The target is a phage protein, and the binder is a 65-residue minibinder made of two helices joined by a loop.

Target sequence: MKLSLVIAALRARCPMFAGNVAGAAEFKAIPETGKMRLPAAYVVPTEDVTAEQKSLTDYWQNVTEGFAVVVVLDNTRDERGQAAGYDAVHDVRQEIWKALLGWEPDADAGPVAYSGGQLLDMDRGRLYYQFEFMLTREITEEDTRQQDDLNALDELKTVEIDFDYIDPGNGPDGIIEHHTKINLSE

Starting binder: DDSEDEAEERYEAAADAFEEAFERFMKAKRDGGKNGDGDDLRDEFRRLLLKFIIALFDLMEAKDS

Folding the sequences together gives this model.
């Protein structure tokens, strides 16, 4: 699952973050200014769960893919009643729900569903809360190395039938990736 | 400044630990560790994610003061 799509959806549809949404796998993307605006959100993958293969003659599986949105909220009192502070979790959750629930991020993905939330930690200045989501995706024979070998690409290095990874250094995910570089020949 | 240096050390340690746990978790997803044993890797990944986020914000707060 491309978490960059989730990050973009949250940036576009949750004005309370004012664009302060990132992938938490961006370990070295520290803001130069030293200022961290709150509220902030971090999108991370969780685990994938597969169903049993539905056909012995075809490569067809359902994968339930999970991700989490970890939010950091201001825990100091705010005179304006903004989404910051201890009571803001409800409002933040509703904004995230409106951005994500029922959305199908790509053609093979089912709709995003909410699977739970929990307080992670809290101190005098910050509150950390996690919202979990999931969707179901189908894997078909077109997604397999066997089918890819039939389609043969010149100079293709190694293609693992793997879900949705991108060339390092491209797109919104600026995190260090030690993935095998894959250029799709089209 | 000792407090900024300490916050930076904690951040770097948390980032390294999270990066290692993230790679282990992602490797398990690719290798088909899809059922059963993922719970321990997920729990470690989430614990280290939180430590990393806290350490990031502590460092940025130290830089801001």
């Amino acid at each position: 699952m491309k978490l960059s799509l989730v990050i973009a959806a949250l940036r576009a549809r949750c004005p309370m973050f004012a664009g302060n949404v990132a992938g938490a796998a961006e370990f070295k993307a520290i803001p130069e200014t030293g200022k961290m605006r709150l509220p902030a959100a971090y999108v991370v993958p969780t685990e994938d769960v597969t169903a049993e293969q539905k056909s012995l003659t075809d490569y067809w599986q359902n994968v339930t893919e999970g991700f989490a949105v970890v939010v950091v909220l201001d825990n100091t009192r705010d005179e304006r009643g903004q989404a910051a502070g201890y009571d803001a979790v409800h409002d933040v959750r509703q904004e995230i729900w409106k951005a994500l629930l029922g959305w199908e991020p790509d053609a093979d993905a089912g709709p995003v569903a909410y699977s739970g939330g929990q307080l992670l930690d809290m101190d005098r200045g910050r509150l950390y809360y996690q919202f979990e989501f999931m969707l179901t995706r189908e894997i078909t024979e077109e997604d397999t190395r066997q089918q890819d070998d039939l389609n043969a690409l010149d100079e293709l290095k190694t293609v693992e039938i793997d879900f949705d990874y991108i060339d390092p250094g491209n797109g919104p995910d600026g995190i260090i990736e030690h993935h095998t570089k894959i250029n799709l020949s089209e | 400044d000792d407090s900024e240096d300490e916050a930076e050390e904690r951040y770097e340690a948390a980032a390294d630990a999270f990066e290692e746990a993230f790679e282990r978790f992602m490797k398990a997803k690719r290798d088909g560790g899809k059922n059963g044993d993922g719970d321990d890797l997920r729990d470690e990944f989430r614990r280290l994610l939180l430590k990393f986020i806290i350490a990031l914000f502590d460092l940025m707060e130290a830089k801001d003061s």

Everything below is computed: the structures are models, the binding verdicts are predictions of interface quality, and no experiment stands behind either.

## Trial 1: Tyr11Phe + Leu56Ile + Met60Phe

Problem: In the starting design, Tyr11 on helix 1 hydrogen-bonds to the backbone of the target's Phe27 and packs on its Ile30. On helix 2, Leu56 also packs on Ile30, and Met60 covers Ile30 and Met36. Is there any predicted binding benefit from Tyr11Phe + Leu56Ile + Met60Phe?

Solution: No predicted benefit, and no harm; the starting design stays the running best. Phe11 loses the hydrogen bond and moves to the target's Pro31, while Ile56 stays on Ile30. Phe60 spreads over Ile30, Pro31, Gly34, Lys35 and Met36. The larger ring at 60 may offset the lost hydrogen bond, though the trio can't be separated.

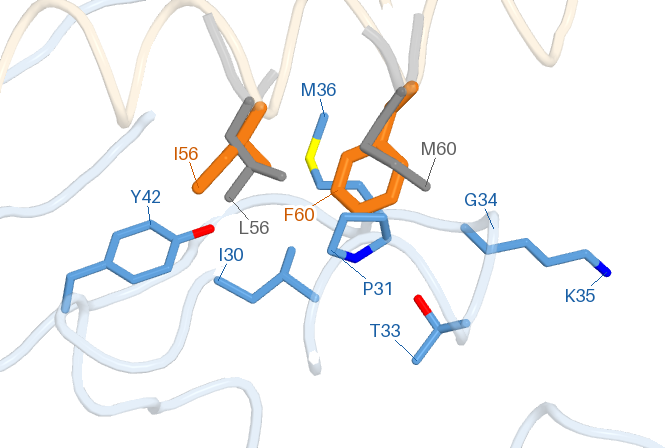
Met60Phe and Leu56Ile beside the target's Ile30, Pro31 and Met36. Each close-up shows one of several predicted models, with close polar atoms joined by dashes; only those that persist from model to model count as bonds in the text.

## Trial 2: Arg30Tyr

Problem: Arg30 sits at the end of helix 1 and has no lasting contact with the target. Consider Arg30Tyr. Is it predicted to raise, lower or preserve binding?

Solution: It is predicted to preserve binding, so the swap is not carried forward. Tyr30 finds no steady partner either. Arg42 on helix 2 loses its packing against the target's Glu47, with no visible cost. The likely reason is simple: a side chain that touches little has little to change.

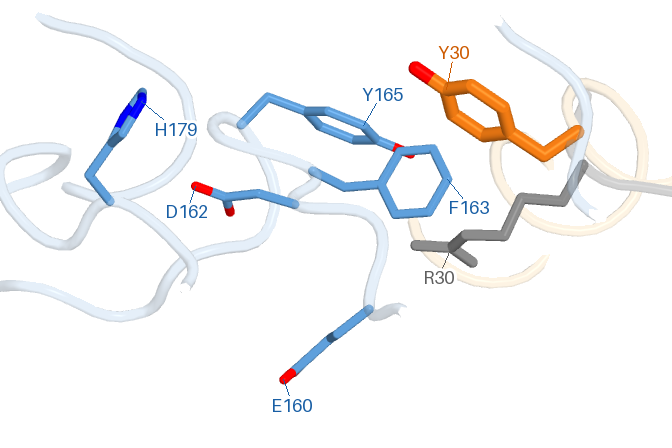
Arg30Tyr, with the target's Glu160, Asp162, Phe163, Tyr165 and His179.

## Trial 3: Glu19Lys

Problem: Glu19, on helix 1, makes no steady contact in the running best, though the target's Lys28 is nearby. Is the Glu19Lys variant predicted to be the better binder here?

Solution: No, it is predicted to be comparable, and Glu19 stays. Lys19 now packs along the target's Lys28, while Phe25 loses Glu47 and Met60 loses Ile30. Two positive charges side by side are not an attractive pairing, which may be why the extra contact brings no gain.

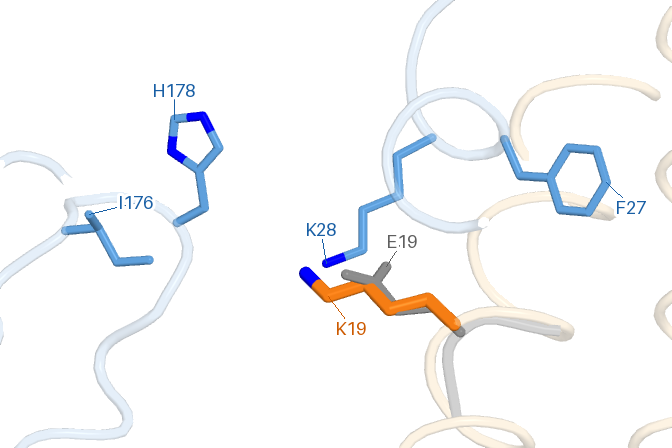
Glu19Lys near the target's Phe27 and Lys28.

## Trial 4: Arg42Ser + Phe45Tyr + Arg46Leu

Problem: All three residues are on helix 2. Arg42 forms a salt bridge with the target's Glu47, Arg46 forms one with Glu132, and Phe45 just grazes Pro45. Does Arg42Ser + Phe45Tyr + Arg46Leu make this binder stickier to the target, by prediction?

Solution: No, it is predicted to be less sticky, and the running best stands. The model settles on no reliable pose, so new contacts can't be read. The loss of two positive charges that faced acidic target residues is a plausible cause, but the swaps were not tested apart.

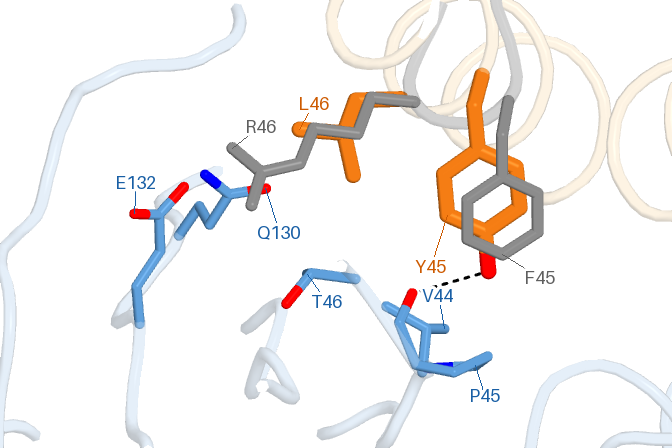
Arg46Leu and Phe45Tyr, with the target's Pro45, Gln130 and Glu132.

## Trial 5: Tyr11Val + Phe22Ile

Problem: Here two aromatic residues on helix 1 become branched aliphatics. Tyr11 hydrogen-bonds to the backbone of the target's Phe27 and packs on Ile30; Phe22 packs on Pro45. Is the Tyr11Val + Phe22Ile variant predicted to be a stronger or weaker binder than the running best?

Solution: Weaker, by prediction, so both aromatics stay. The variant's placement is too uncertain to list new contacts. Both replacements are smaller and lack a ring, so they probably cover less of the target, but this trial can't say which one matters more.

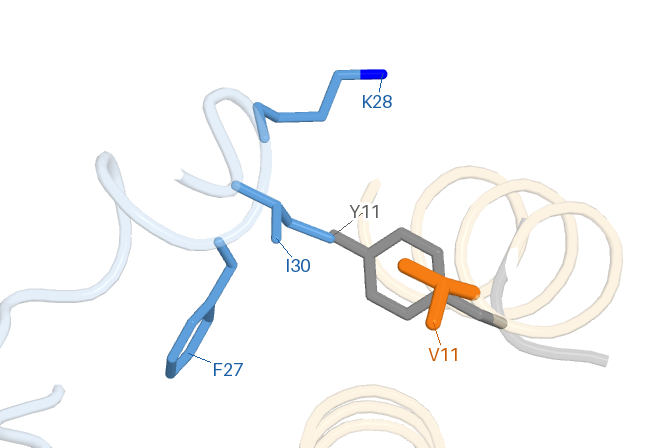
Tyr11Val beside the target's Phe27, Lys28 and Ile30.

## Trial 6: Tyr11Ile

Problem: This trial changes position 11 alone. Tyr11 still has its hydrogen bond to the backbone of the target's Phe27 and its packing on Ile30. Is the Tyr11Ile variant predicted to gain or lose affinity compared with the running best?

Solution: It is predicted to lose affinity, and Tyr11 is kept. Again no dependable pose emerges. Isoleucine has neither the ring nor the hydroxyl. Since Phe11 held level in Trial 1, alongside two other swaps, the ring may be the more important of the two.

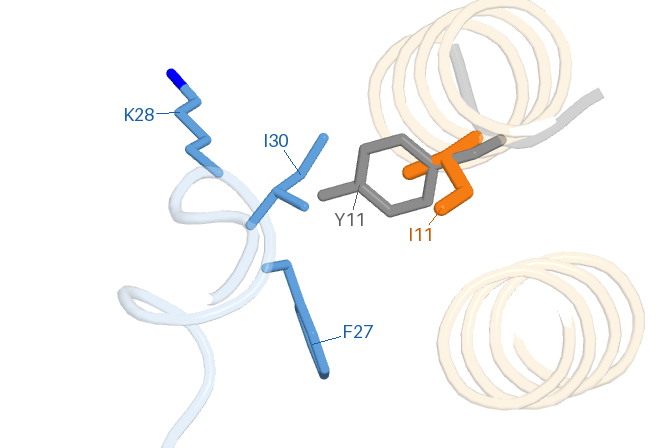
Tyr11Ile beside the target's Phe27, Lys28 and Ile30.

## Trial 7: Phe22Gln + Lys34Arg

Problem: Phe22 packs on the target's Pro45 from helix 1, while Lys34, in the loop, only brushes Asp48 and Val49. Any predicted binding benefit from Phe22Gln + Lys34Arg?

Solution: None predicted, but no harm either; the running best is unchanged. Gln22 still packs on Pro45 and adds a hydrogen bond to its backbone, while Arg34 has no steady contact. The binder also shifts: Met26 gains Pro45 and Thr46, and Lys29 trades its salt bridge with Asp48 for one with Glu47. The new polar contact may make up for the lost ring.

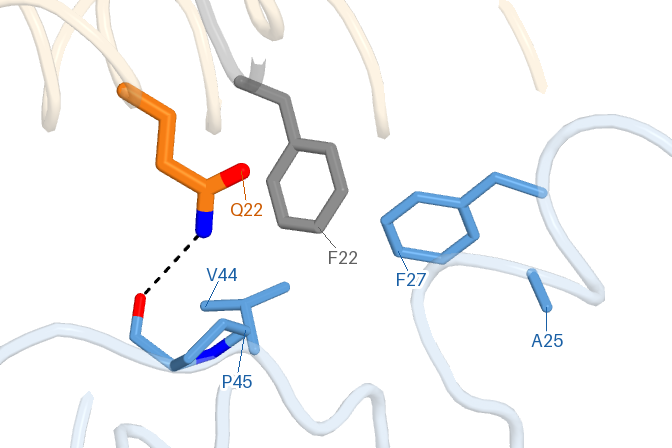
Phe22Gln beside the target's Phe27, Val44 and Pro45.

## Trial 8: Ala15Leu + Phe57His

Problem: Ala15 on helix 1 touches nothing steadily. Phe57 on helix 2 is far busier, packing on the target's Met36, Leu38, Tyr42, Val72 and Arg126. Consider Ala15Leu + Phe57His. Is the pair predicted to raise, lower or preserve binding?

Solution: The pair is predicted to raise it, and both swaps enter the running best. His57 gives up Leu38 but keeps the other four contacts and adds a hydrogen bond to Tyr42. Leu15 only skims Phe27. A ring that can also hydrogen-bond seems to suit this mixed patch, though the gain belongs to the pair.

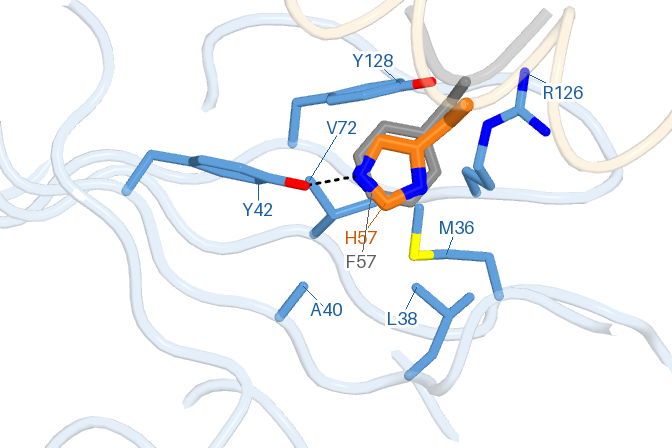
Phe57His among the target's Met36, Leu38, Tyr42, Val72 and Arg126.

## Trial 9: Lys29Gln

Problem: Lys29, late in helix 1, now makes only slight contact with the target's Asp48. Is the Lys29Gln variant predicted to be the better binder here?

Solution: Yes, it is predicted to be better, and Gln29 joins the running best. Gln29 lightly touches Thr46, Glu47 and Asp48. Elsewhere, Tyr11 gains Pro31 and Leu15 gains Lys28, but Arg42 loses its salt bridge with Glu47. Giving up a positive charge beside two acids would not be expected to help, and the contacts don't clearly explain why it does.

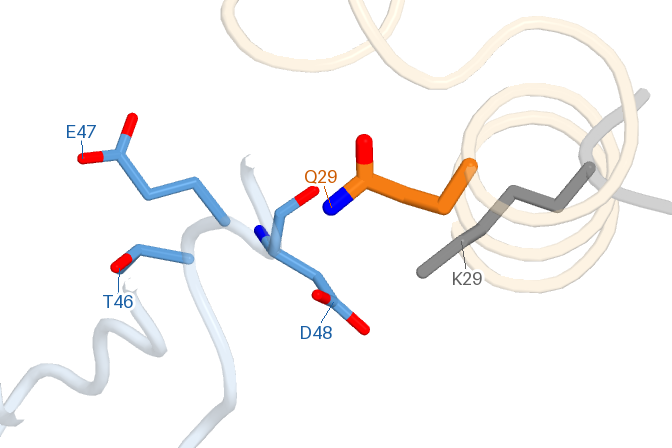
Lys29Gln beside the target's Thr46, Glu47 and Asp48.

## Trial 10: Phe25Thr + Gln29His

Problem: On helix 1, Phe25 packs on the target's Thr46, and the newly adopted Gln29 lightly touches Thr46, Glu47 and Asp48. Does Phe25Thr + Gln29His make the binder stickier, by prediction?

Solution: No, it is predicted to be far less sticky, and neither swap is kept. Thr25 and His29 both lack steady contacts, and Phe22 lets go of Pro45. Threonine is much smaller than phenylalanine, so lost packing is a likely factor, but His29 may share the blame.

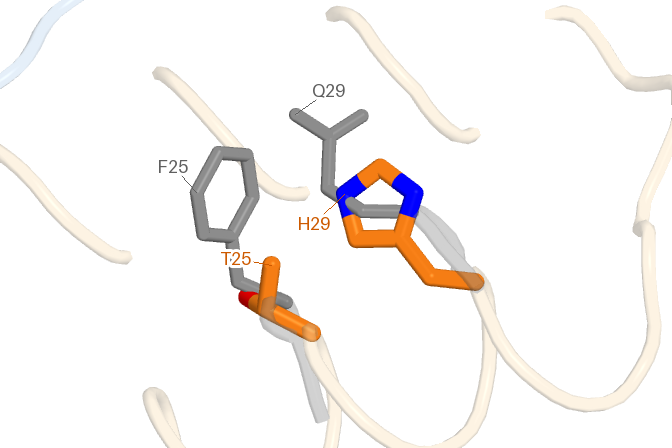
Gln29His and Phe25Thr, with the old binder laid onto the new pose and no target residue close enough to be drawn.

## Trial 11: Glu19Asp + Leu50Val + Lys63Tyr

Problem: In the running best, Glu19 on helix 1 forms a salt bridge with the target's Lys28. On helix 2, Leu50 packs on Leu120 and Tyr128, and Lys63 packs on Pro31. Is the Glu19Asp + Leu50Val + Lys63Tyr variant predicted to be stronger or weaker than the running best?

Solution: Much weaker, by prediction, so all three residues stay. Asp19 loses the salt bridge, Val50 keeps Leu120 but loses Tyr128, and Tyr63 moves to Ile30. Two of the replacements are shorter than the originals, which may explain the missing contacts. How the cost divides is unclear here.

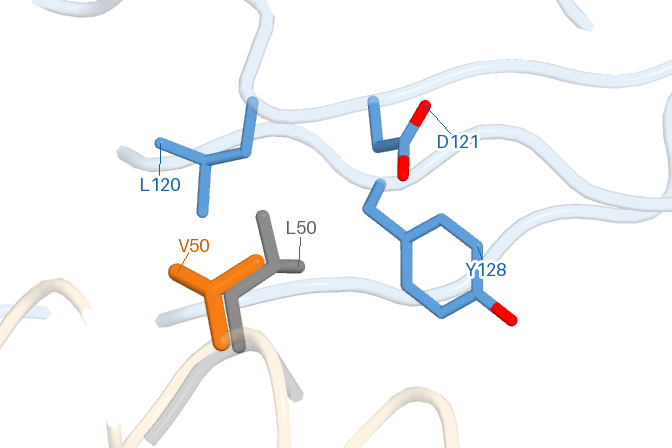
Leu50Val beside the target's Leu120, Asp121 and Tyr128.

## Trial 12: Leu50Val

Problem: Now position 50 changes alone. Leu50 sits on helix 2 against the target's Leu120 and Tyr128. Is Leu50Val predicted to gain or lose affinity compared with the running best?

Solution: It is predicted to lose affinity, and Leu50 stays. Val50 holds on to Leu120 but no longer reaches Tyr128. Valine is smaller, so it probably fills this greasy spot less well. The drop is milder than in Trial 11, which suggests that the companion swaps there added to the cost.

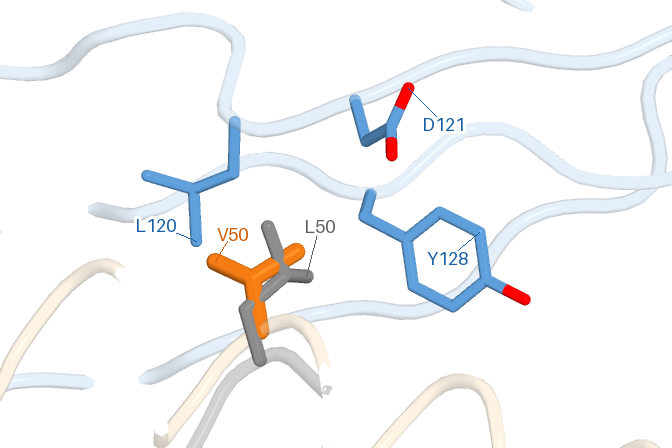
Leu50Val alone, beside the target's Leu120, Asp121 and Tyr128.

## Trial 13: Leu50Arg

Problem: The same position now receives a long, charged side chain in place of Leu50, which packs on the target's Leu120 and Tyr128. Any predicted binding benefit from Leu50Arg?

Solution: None; it is predicted to be a serious liability, and Leu50 remains. Arg50 still packs on Leu120 but loses Tyr128, while neighboring Ile54 picks up Asp121. A positive charge is probably costly against a largely nonpolar surface, even with an acid close by.

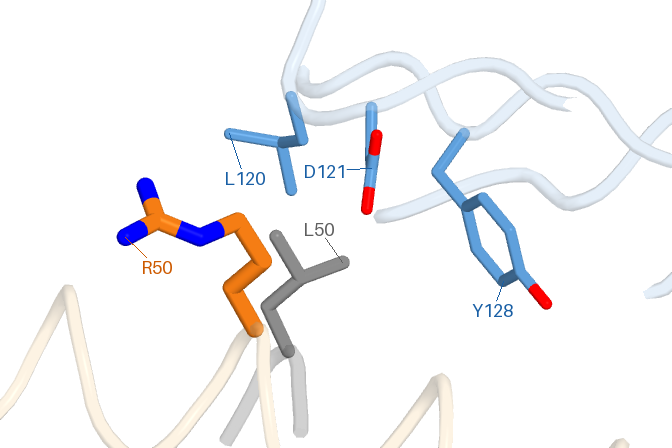
Leu50Arg beside the target's Leu120, Asp121 and Tyr128.

## Trial 14: Leu50Trp + Lys63Phe

Problem: Leu50 still packs on the target's Leu120 and Tyr128, and Lys63, near the end of helix 2, packs on Pro31. Consider Leu50Trp + Lys63Phe. Is it predicted to raise, lower or preserve binding?

Solution: It is predicted to lower binding sharply, and the running best stands. No trustworthy pose comes out, so the new contacts are unknown. Tryptophan is much bulkier than leucine and may not fit the space, but Lys63Phe could contribute too.

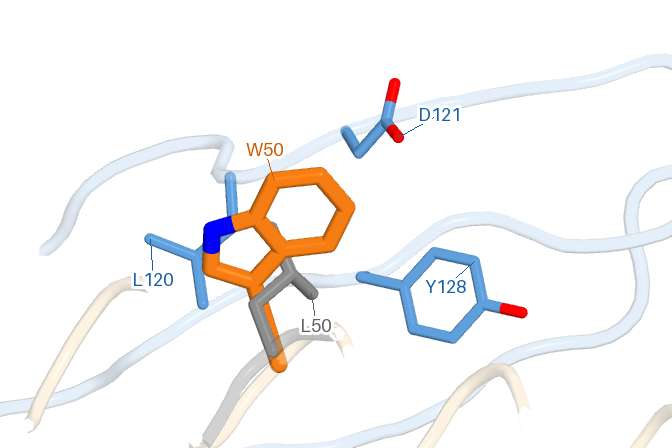
Leu50Trp laid onto the earlier design's pose, beside the target's Leu120, Asp121 and Tyr128.

## Trial 15: Phe22Gln + Glu61Phe

Problem: Phe22 packs on the target's Pro45 from helix 1, and Glu61 on helix 2 forms a salt bridge with Arg126. Is the Phe22Gln + Glu61Phe variant predicted to be the better binder?

Solution: No, it is predicted to be worse, and both originals stay. Gln22 now only grazes Pro45. Phe61 packs on Met36 but cannot replace the salt bridge, and His57 loses its own backbone hydrogen bond to Arg126. The missing negative charge is a reasonable suspect, since Phe22Gln held level in Trial 7 with a different partner.

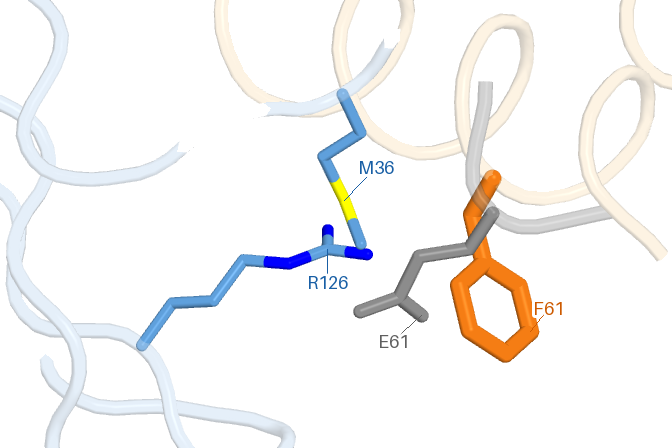
Glu61Phe beside the target's Met36 and Arg126.

## Trial 16: Leu49Lys + Ile54Ala

Problem: Both residues belong to the nonpolar face of helix 2. Leu49 packs on the target's Phe27 and Val44, and Ile54 packs on Tyr128. Does Leu49Lys + Ile54Ala make the binder stickier, by prediction?

Solution: No, it is predicted to be far less sticky, and neither swap is adopted. The modelled pose is too unsure to interpret. One swap puts a charge among nonpolar neighbors and the other trims a side chain, so either or both could weaken the packing.

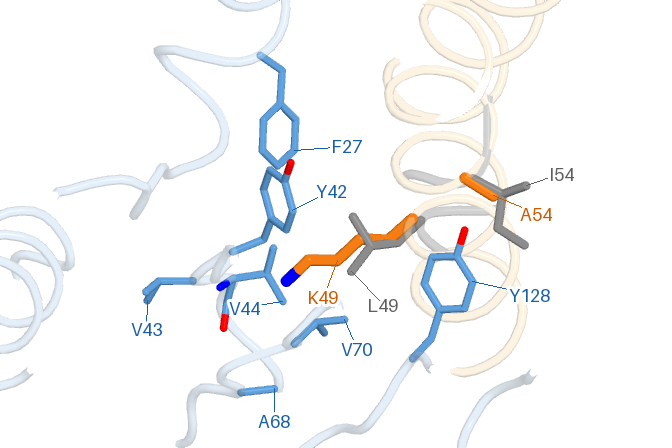
Leu49Lys and Ile54Ala laid onto the earlier design's pose, near the target's Phe27, Val44 and Tyr128.

## Trial 17: Phe45Tyr + Ile53Leu + Met60Gly

Problem: Three helix 2 residues change. Phe45 grazes the target's Val44 and Pro45; Ile53 packs on Tyr42, Val70 and Tyr128; Met60 packs on Ile30, Lys35 and Met36. Is the Phe45Tyr + Ile53Leu + Met60Gly variant predicted to be stronger or weaker than the running best?

Solution: Stronger, by prediction, and all three swaps are carried forward. Tyr45 packs on Val44 and hydrogen-bonds to the backbone of Pro45. Leu53 keeps all of its predecessor's contacts, while Gly60 hardly meets Met36. Leu56 gains Met36, and His57 gains a hydrogen bond to that residue's backbone. Tyrosine's added polar contact may help, but the trio's gain can't be divided.

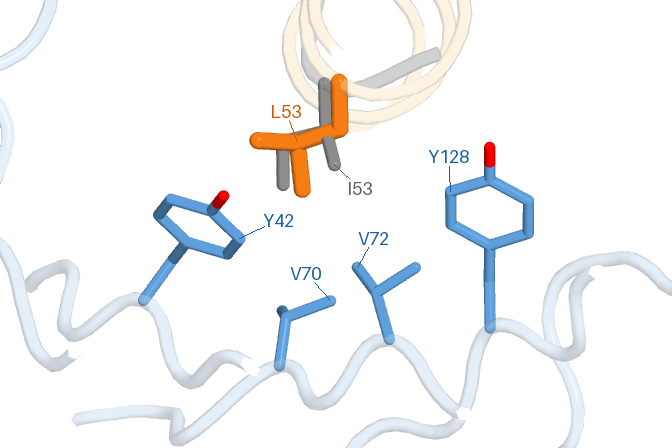
Ile53Leu among the target's Tyr42, Val70 and Tyr128.

## Trial 18: Leu50Val + Phe52Ile + Lys63Ile

Problem: Leu50 now packs on the target's Leu120, Asp121 and Tyr128. Phe52, also on helix 2, packs on Phe27, and Lys63 makes slight contact with Pro31 and Met36. Is Leu50Val + Phe52Ile + Lys63Ile predicted to gain or lose affinity compared with the running best?

Solution: It is predicted to lose a great deal of affinity, and none of the swaps is kept. No firm pose is available. Leu50Val was already unfavorable alone, and replacing Phe52 removes an aromatic ring that faced Phe27, so reduced packing is the likeliest reading.

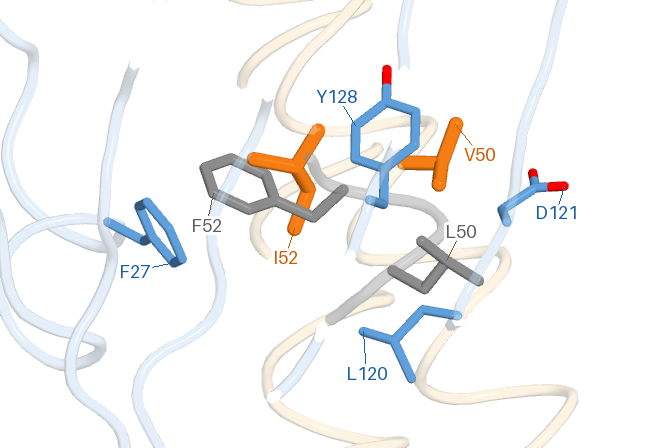
Leu50Val and Phe52Ile beside the target's Phe27, Leu120 and Tyr128.

## The overall best

The overall best is the Trial 17 design, predicted to be far better than the start. It carries Ala15Leu, Lys29Gln, Phe45Tyr, Ile53Leu, Phe57His and Met60Gly.

Final binder: DDSEDEAEERYEAALDAFEEAFERFMKAQRDGGKNGDGDDLRDEYRRLLLKFLIALHDLGEAKDS

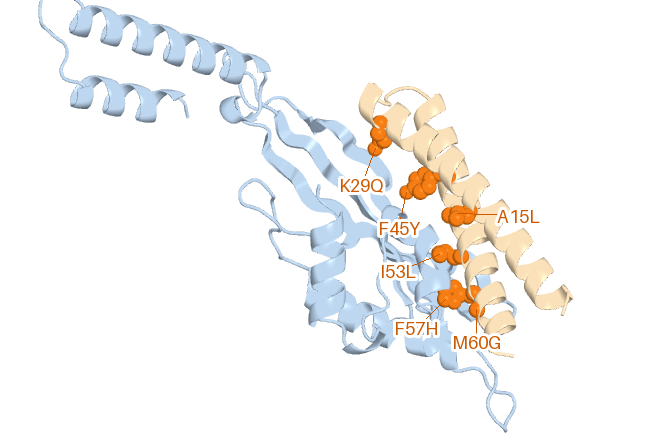
The whole final complex, target pale blue and binder pale orange, with the side chains that differ from the start as orange spheres.

## What this target wants from a binder

The predictions favor a nonpolar core on helix 2. Position 50 is the clearest case: leucine suits the target's Leu120 and Tyr128, while valine and arginine each do worse alone. Leu49, Phe52, Leu53 and Ile54 fill out the core, and the joint trials advise against charging or shrinking it. At position 53, both isoleucine and leucine make the same contacts.

On helix 1, position 11 favors an aromatic side chain over isoleucine. Phe22 and Phe25 add packing near Pro45 and Thr46; glutamine at 22 has mixed results, always in company.

Around this core, charge should complement the target. Arg42 and Arg46 suit Glu47 and Glu132, while Asp58 and Glu61 suit Arg124 and Arg126. Gln29 is a reminder that a polar, uncharged residue can still be favored beside acids. Tyr45 and His57 combine a ring with hydrogen bonding, and both arrived in favorable combinations.

What to avoid, then, is charge or poorly fitting bulk at position 50, loss of the aromatic at 11, and removal of the charges that pair with the target. Position 30 appears to matter little.